Side-chain swaps in a minibinder against gas vesicle protein GvpR

A lone tryptophan marked one end of the binding site on the target, the gas vesicle protein GvpR from Desulfosporosinus. From there the site extended along the N-terminal helix and a neighbouring strand, which were engaged by a 64-residue minibinder. All structures and binding effects described here were predicted by computation, and none was measured in a laboratory.

Target sequence: MDIQQLVNDVKTFFQSVLEKEANVIGVRRRENGWTVHVETIEDSDYQRRRALDDVVGIYEVEVSGTREILGYKRISLRERDEIGQIDGEDF

Starting binder sequence: SIATAQVTIPEEVDHFERGEQVMRELLARYGVTPDSDFLVNIFFRYSKKKRTWTIRVVLRIFNQ

The predicted pose of the binder on its target:
């Protein structure tokens, strides 16, 4: 399995289950699986993805070693004009 | 160890799709596989003045 497949699985989950367009912005390998961070535009309009005042949801998704989506949670909401939005500059 | 890649693209280019591409290329360059102990993040910055997106990808590989 490669990381592209992991990315595709998460995007498919968000589209099919949550009806949200998701873009992967982080991946962390865990001892048995992955933690994936995704950014969603709360409106999937293409024009809104370019707007700096769009509201962006940041989600943390837990994925098993067999690529099952174990769960997810929204960890942030903010406007998309900020650099480093999921981590902020607050590592 | 930490590796980075950064690109600047015109605003009309899909920065999300391009960011994923840069991430995949960086992971491949450093030999990251699904079994590697790593963290990768993608950051976006928009410039109103230049009408561009700057994408920065940061890869951390944890050596045991």
């Amino acid at each position: 399995m490669d990381i592209q497949q992991l990315v595709n699985d998460v995007k498919t989950f968000f589209q099919s289950v949550l009806e949200k367009e998701a873009n992967v912005i982080g991946v962390r390998r865990r001892e048995n699986g992955w933690t994936v961070h995704v950014e969603t535009i709360e409106d999937s309009d293409y024009q809104r993805r370019r707007a700096l005042d769009d509201v962006v949801g940041i989600y943390e998704v837990e994925v098993s070693g067999t690529r099952e989506i174990l769960g997810y949670k929204r960890i942030s909401l903010r406007e998309r004009d900020e650099i480093g939005q999921i981590d902020g500059e607050d590592f | 160890s930490i590796a980075t890649a950064q690109v600047t693209i015109p605003e009309e280019v899909d920065h999300f799709e391009r960011g994923e591409q840069v991430m995949r290329e960086l992971l491949a360059r450093y030999g990251v596989t699904p079994d590697s102990d790593f963290l990768v993040n993608i950051f976006f910055r928009y410039s109103k003045k230049k009408r561009t997106w700057t994408i920065r990808v940061v890869l951390r590989i944890f050596n045991q």

In the starting model, the binder's second strand paired with the target through backbone hydrogen bonds, from binder F38, V40 and I42 to target R29, V27 and I25, respectively. The binder's first helix lay against target I3, Q4 and K11. Each variant carried one swap and was compared with the parent, meaning the best design up to that point.

L39M, in the binder's second strand, was far superior by the score and was carried forward. Leucine and methionine both rested against target R28, but the binder shifted its pose, and binder D35 lost its salt bridge to target R29. A side chain with more reach than leucine may lie more comfortably along the arginine, although the contacts alone did not explain so large a gain.

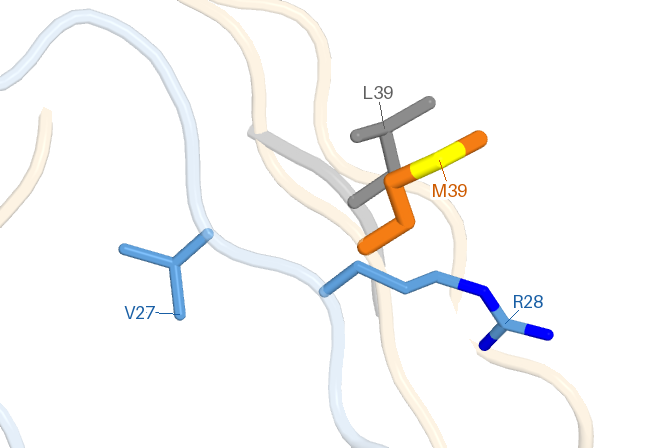
L39M is shown beside target V27 and R28, with the old side chain in gray, the new one in orange and the target's residues in blue. The close-ups each come from a single predicted structure, whose polar contacts are dashed; the text goes by what most predictions agree on, which may be fewer bonds.

R24F, in the binder's first helix, was predicted to be beneficial and became part of the parent. The arginine had leaned on target Q4 and formed a hydrogen bond with it, whereas the phenylalanine spread across target I3, Q4 and V7. Covering this largely nonpolar helix face with an aromatic ring probably outweighed the loss of the hydrogen bond, and of a contact between binder F62 and target R28.

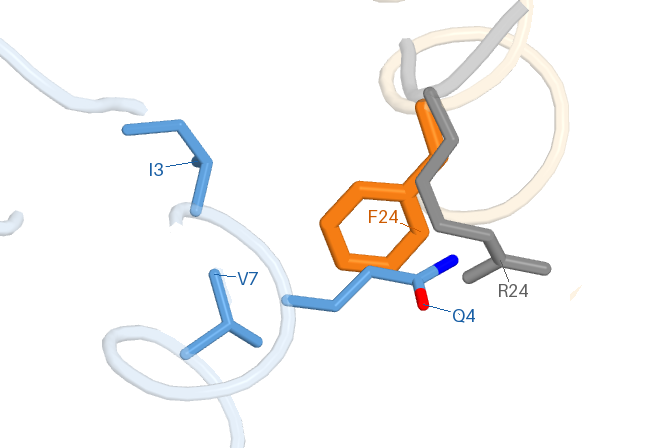
R24F is shown with target I3, Q4 and V7.

The second-strand swap N41T was predicted to be neutral, and the parent was retained. Asparagine and threonine each only grazed target I25 and G26, so exchanging one small polar side chain for another left the interface much as it was.

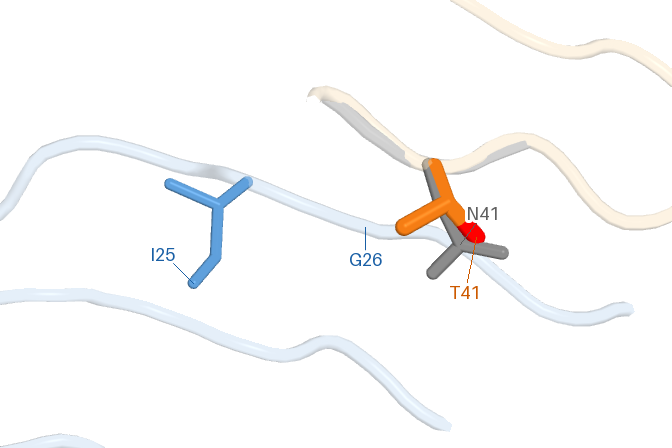
N41T is shown near target I25 and G26.

P34A, in the loop before the binder's second strand, had no appreciable predicted effect and was not kept. Proline had contacted target D2, I3 and W34, with a backbone hydrogen bond to target R29. Alanine contacted target M1, D2 and W34 and directed its backbone hydrogen bond to that tryptophan, which in turn lost contact with binder F38. The loop appeared able to settle in either of these comparable arrangements.

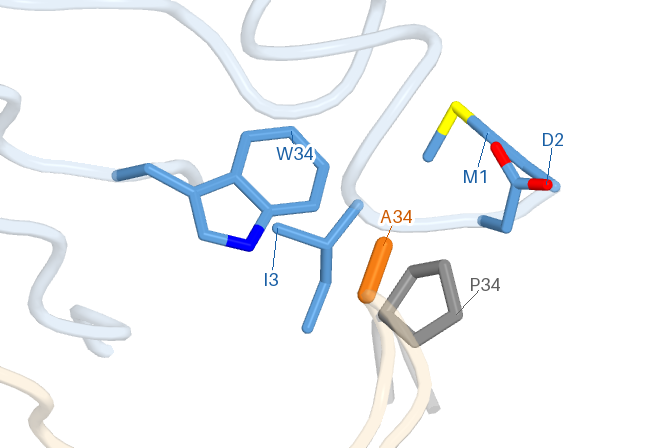
P34A is shown among target M1, D2, I3 and W34.

The predicted effect of F38W, in the binder's second strand, was negative, so phenylalanine stayed. Both rings lay among target I3, V27, R29 and W34, and both residues kept the backbone pairing with target R29. The variant even added a backbone hydrogen bond to target R28, a salt bridge and a packing contact from binder D37 and F62 to the same arginine, and a hydrogen bond from binder R45 to the backbone of target F91. Binder P34, however, lost contact with target I3. The larger indole may have crowded this hydrophobic corner, though the contacts gave no clear cause.

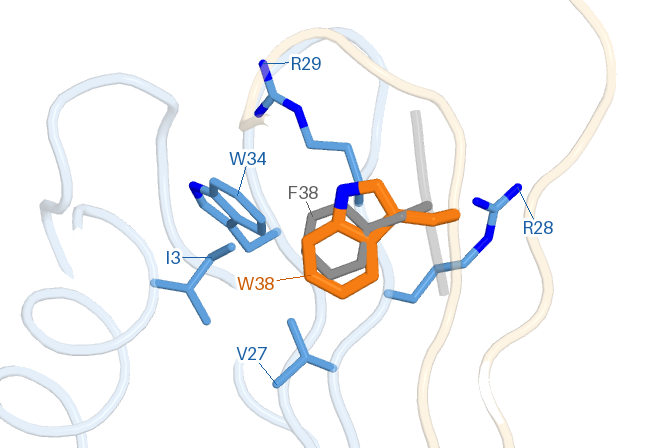
F38W is shown with target I3, V27, R28, R29 and W34.

R45L, farther along the same strand, was predicted to be harmless but offered no advantage and was set aside. The arginine had lain against target E89 and F91 and donated a hydrogen bond to the E89 backbone. Leucine met target I86 instead, which suggested that the target's C-terminal tail could offer a nonpolar contact of similar worth.

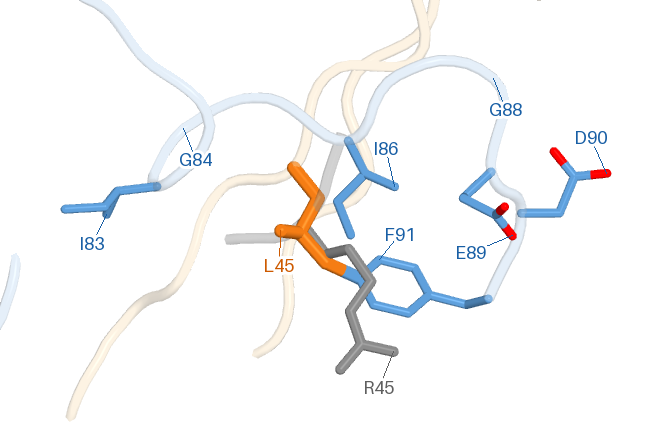
R45L is shown beside target residues including I86, E89, D90 and F91.

The binder loop swap K50R was neither superior nor inferior by the score, and lysine was retained. Neither basic side chain held a lasting contact with the target. Binder P34 drew away from target I3 and W34 at no evident cost.

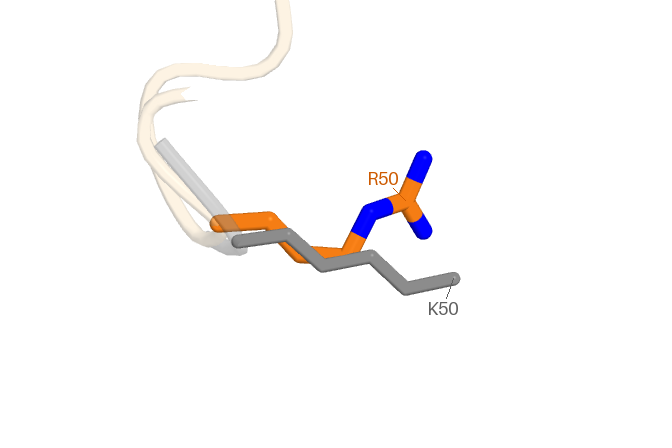
K50R is shown with no target residue close enough to be drawn.

R45K was predicted to be neutral and left the parent unchanged. Lysine preserved the positive charge and the contact with target F91, but gave up the arginine's interactions with target E89. Elsewhere, binder F62 reached target R28, while binder P34 and F38 parted from target W34. Together with the leucine variant, this implied that the arginine's hydrogen bond to the tail was dispensable.

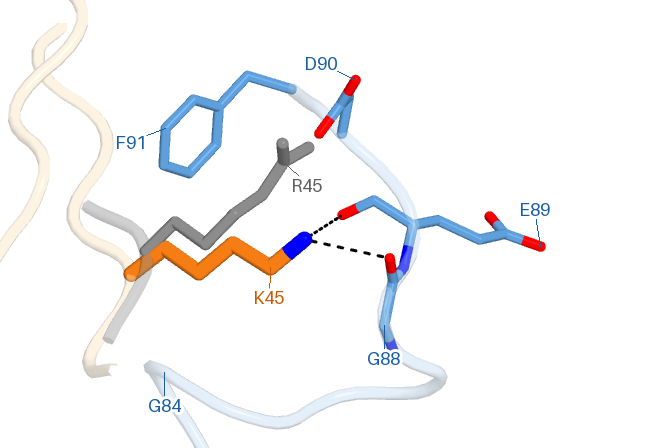
R45K is shown beside target residues including E89, D90 and F91.

For D35I, in the loop before the binder's second strand, the predicted effect was negligible, and the swap was dropped. The aspartate, which had already lost its salt bridge, only brushed target R29 in the parent. Isoleucine found no stable partner, so little was given up or gained.

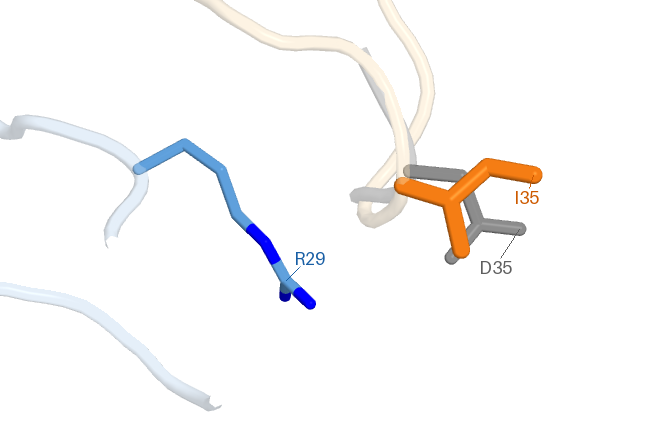
D35I is shown near target R29.

F44Y, in the second strand, was level with the parent by the score and was not adopted. Phenylalanine had skimmed target I25, E39 and F91, and tyrosine stayed just as loosely near I25 and F91. The added hydroxyl formed no hydrogen bond with the target, and a renewed contact between binder F62 and target R28 brought no apparent benefit.

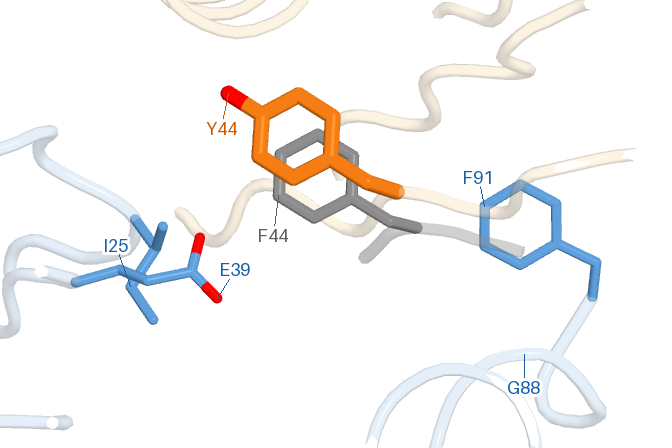
F44Y is shown with target I25, E39, G88 and F91.

T4I, in the binder's first strand, was predicted to be neutral and was not carried forward. Neither threonine nor isoleucine engaged the target consistently, so the extra nonpolar surface had nothing to cover at the interface.

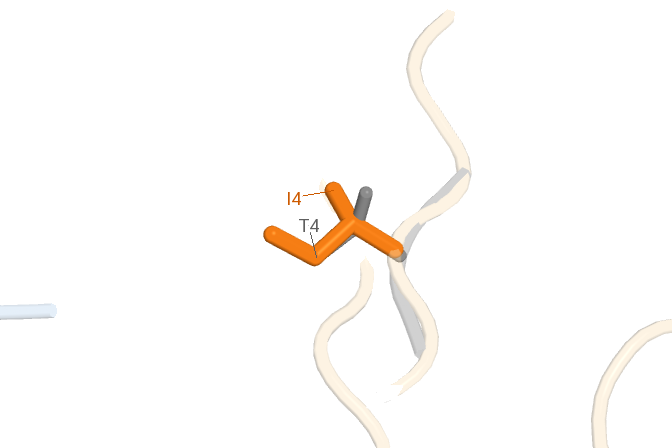
T4I is shown with the old binder laid onto the new pose and no target residue near enough to be drawn.

F16Y, in the binder's first helix, was predicted to be helpful, and this variant became the parent. The ring remained against target N23 and E39, and the new hydroxyl formed a hydrogen bond to E39. Giving that carboxylate a donor while preserving the ring's packing was the likely source of the gain. It came despite the loss of a hydrogen bond from binder E20 to the backbone of target V24, and of the contact between binder P34 and target W34.

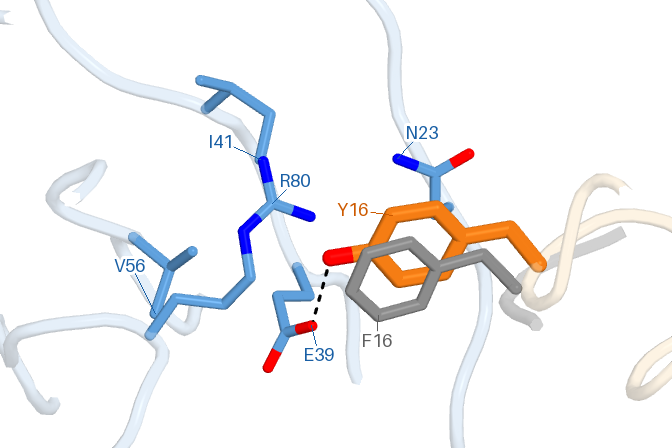
F16Y is shown with target N23, E39, I41, V56 and R80.

The second-strand swap F43H had essentially no predicted effect, and phenylalanine was kept. The phenyl ring had rested on target F91, whereas the more polar histidine made no persistent contact, and the pose shifted. This aromatic contact with the target's last residue therefore seemed to contribute little.

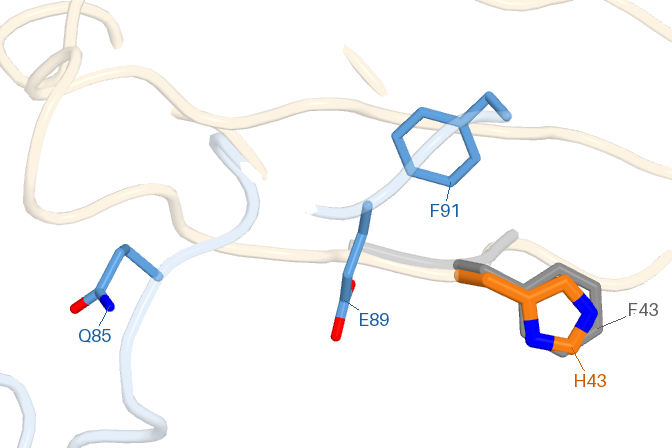
F43H is shown near target Q85, E89 and F91.

V58H, in the binder's third strand, was predicted to be harmless, though no better than the parent, which stood. The side chain grew larger and more polar, but neither valine nor histidine maintained contact with the target.

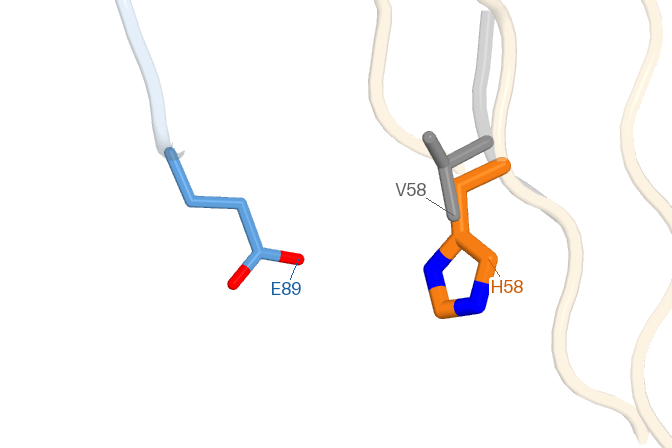
V58H is shown with target E89.

R56A, also in the third strand, matched the parent by the score and was not retained. Arginine had lain against target F91, which alanine could scarcely reach. That most of the side chain could be removed without penalty again pointed to a minor role for the target's tail.

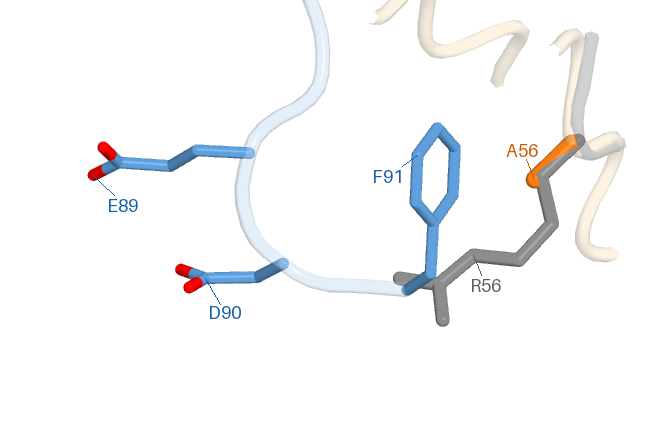
R56A is shown near target E89, D90 and F91.

Y16A, in the first helix, was predicted to be deleterious, and tyrosine was kept. Alanine still touched target N23 but lost both the packing and the hydrogen bond with target E39. Binder E20 regained its hydrogen bond to the backbone of target V24, while binder P34 lost contact with target M1. The result supported the inference that this position needed a side chain long enough to reach the target's glutamate.

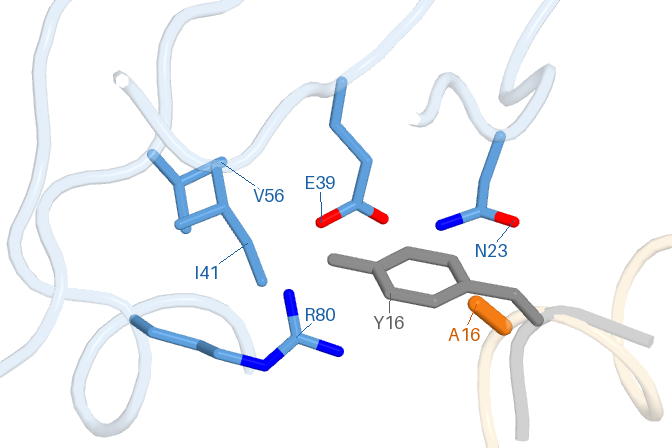
Y16A is shown with target N23, E39, I41, V56 and R80.

The predicted effect of M39Y, in the second strand, was neutral, so methionine remained. Tyrosine lay against target R28 as methionine had, and binder P34 gained packing and a backbone hydrogen bond with target W34. The earlier advantage over leucine was thus unlikely to depend on sulfur, since a flat ring served about as well as a flexible chain.

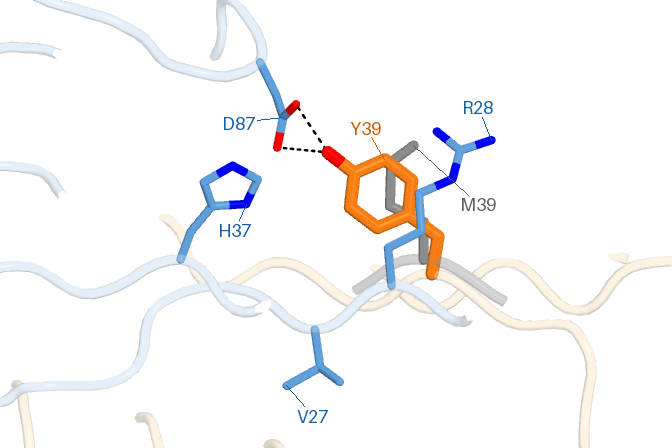
M39Y is shown with target V27, R28, H37 and D87.

S36W, in the loop before the second strand, was predicted to be neither helpful nor harmful and was left out. Despite its much greater size, tryptophan made only the same glancing approach to target R29 as serine, so the added bulk presumably lay outside the interface.

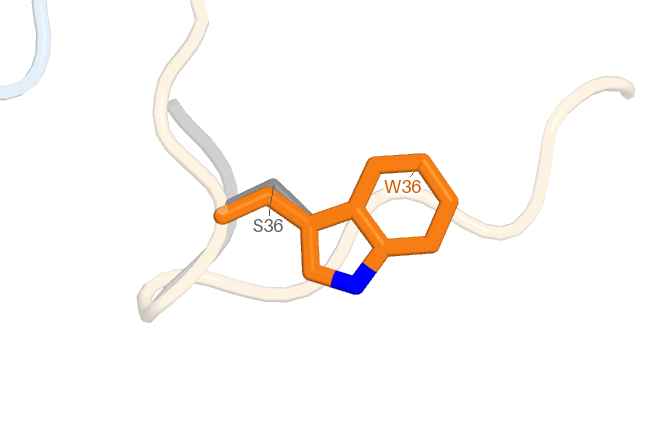
S36W is shown with no target residue close enough to be drawn.

N41D, in the second strand, was predicted to be neutral, and the parent was unchanged. Asparagine had sat at the margins of target I25, G26 and D87, whereas aspartate formed a salt bridge with target R28. Binder R45 also gained a salt bridge to target D90, and binder P34 gained packing and a backbone hydrogen bond with target W34. Surface ion pairs often repay little more than the cost of stripping water from their charges, which may be why these additions brought no net benefit.

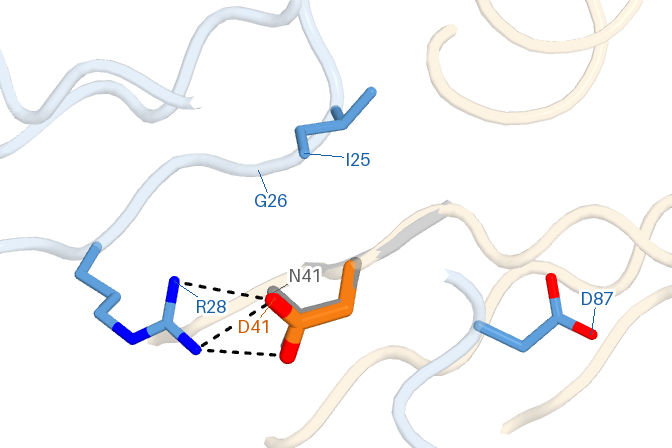
N41D is shown with target I25, G26, R28 and D87.

The best design overall was F16Y+R24F+L39M. It was far superior to the starting binder by the score, and its interface was predicted with confidence.

Best binder sequence: SIATAQVTIPEEVDHYERGEQVMFELLARYGVTPDSDFMVNIFFRYSKKKRTWTIRVVLRIFNQ

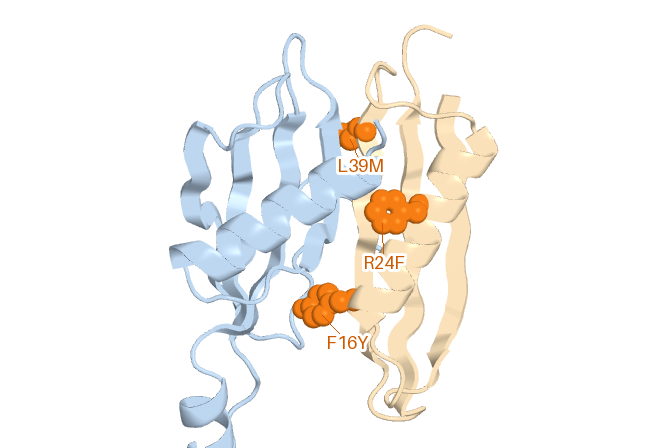
The whole final complex is shown with the target in pale blue, the binder in pale orange and the side chains that differ from the start as orange spheres.

Taken together, the predictions favored a binder that paired a strand with target I25 to R29 and laid a helix over the adjoining surface. Binder F38, V40 and I42 supplied the backbone pairing and nonpolar packing, while binder E20 formed a salt bridge with target K11 and binder L27 covered target I3. Of these, only F38 was varied, so the roles of the others rested on the modelled structure alone. The side-chain preferences that emerged for the binder were methionine or tyrosine over leucine at position 39, against target R28; phenylalanine over arginine at position 24, across target I3, Q4 and V7; and tyrosine at position 16, where it could both rest on target E39 and donate a hydrogen bond to it.

The predictions argued against enlarging binder F38 to tryptophan or trimming binder Y16 to alanine. They gave little reason to rework the binder's loops, add peripheral salt bridges or pursue the target's C-terminal tail. What they favored was a well-fitted set of nonpolar and aromatic side chains along the paired strand and the helix, with a hydroxyl placed to meet target E39.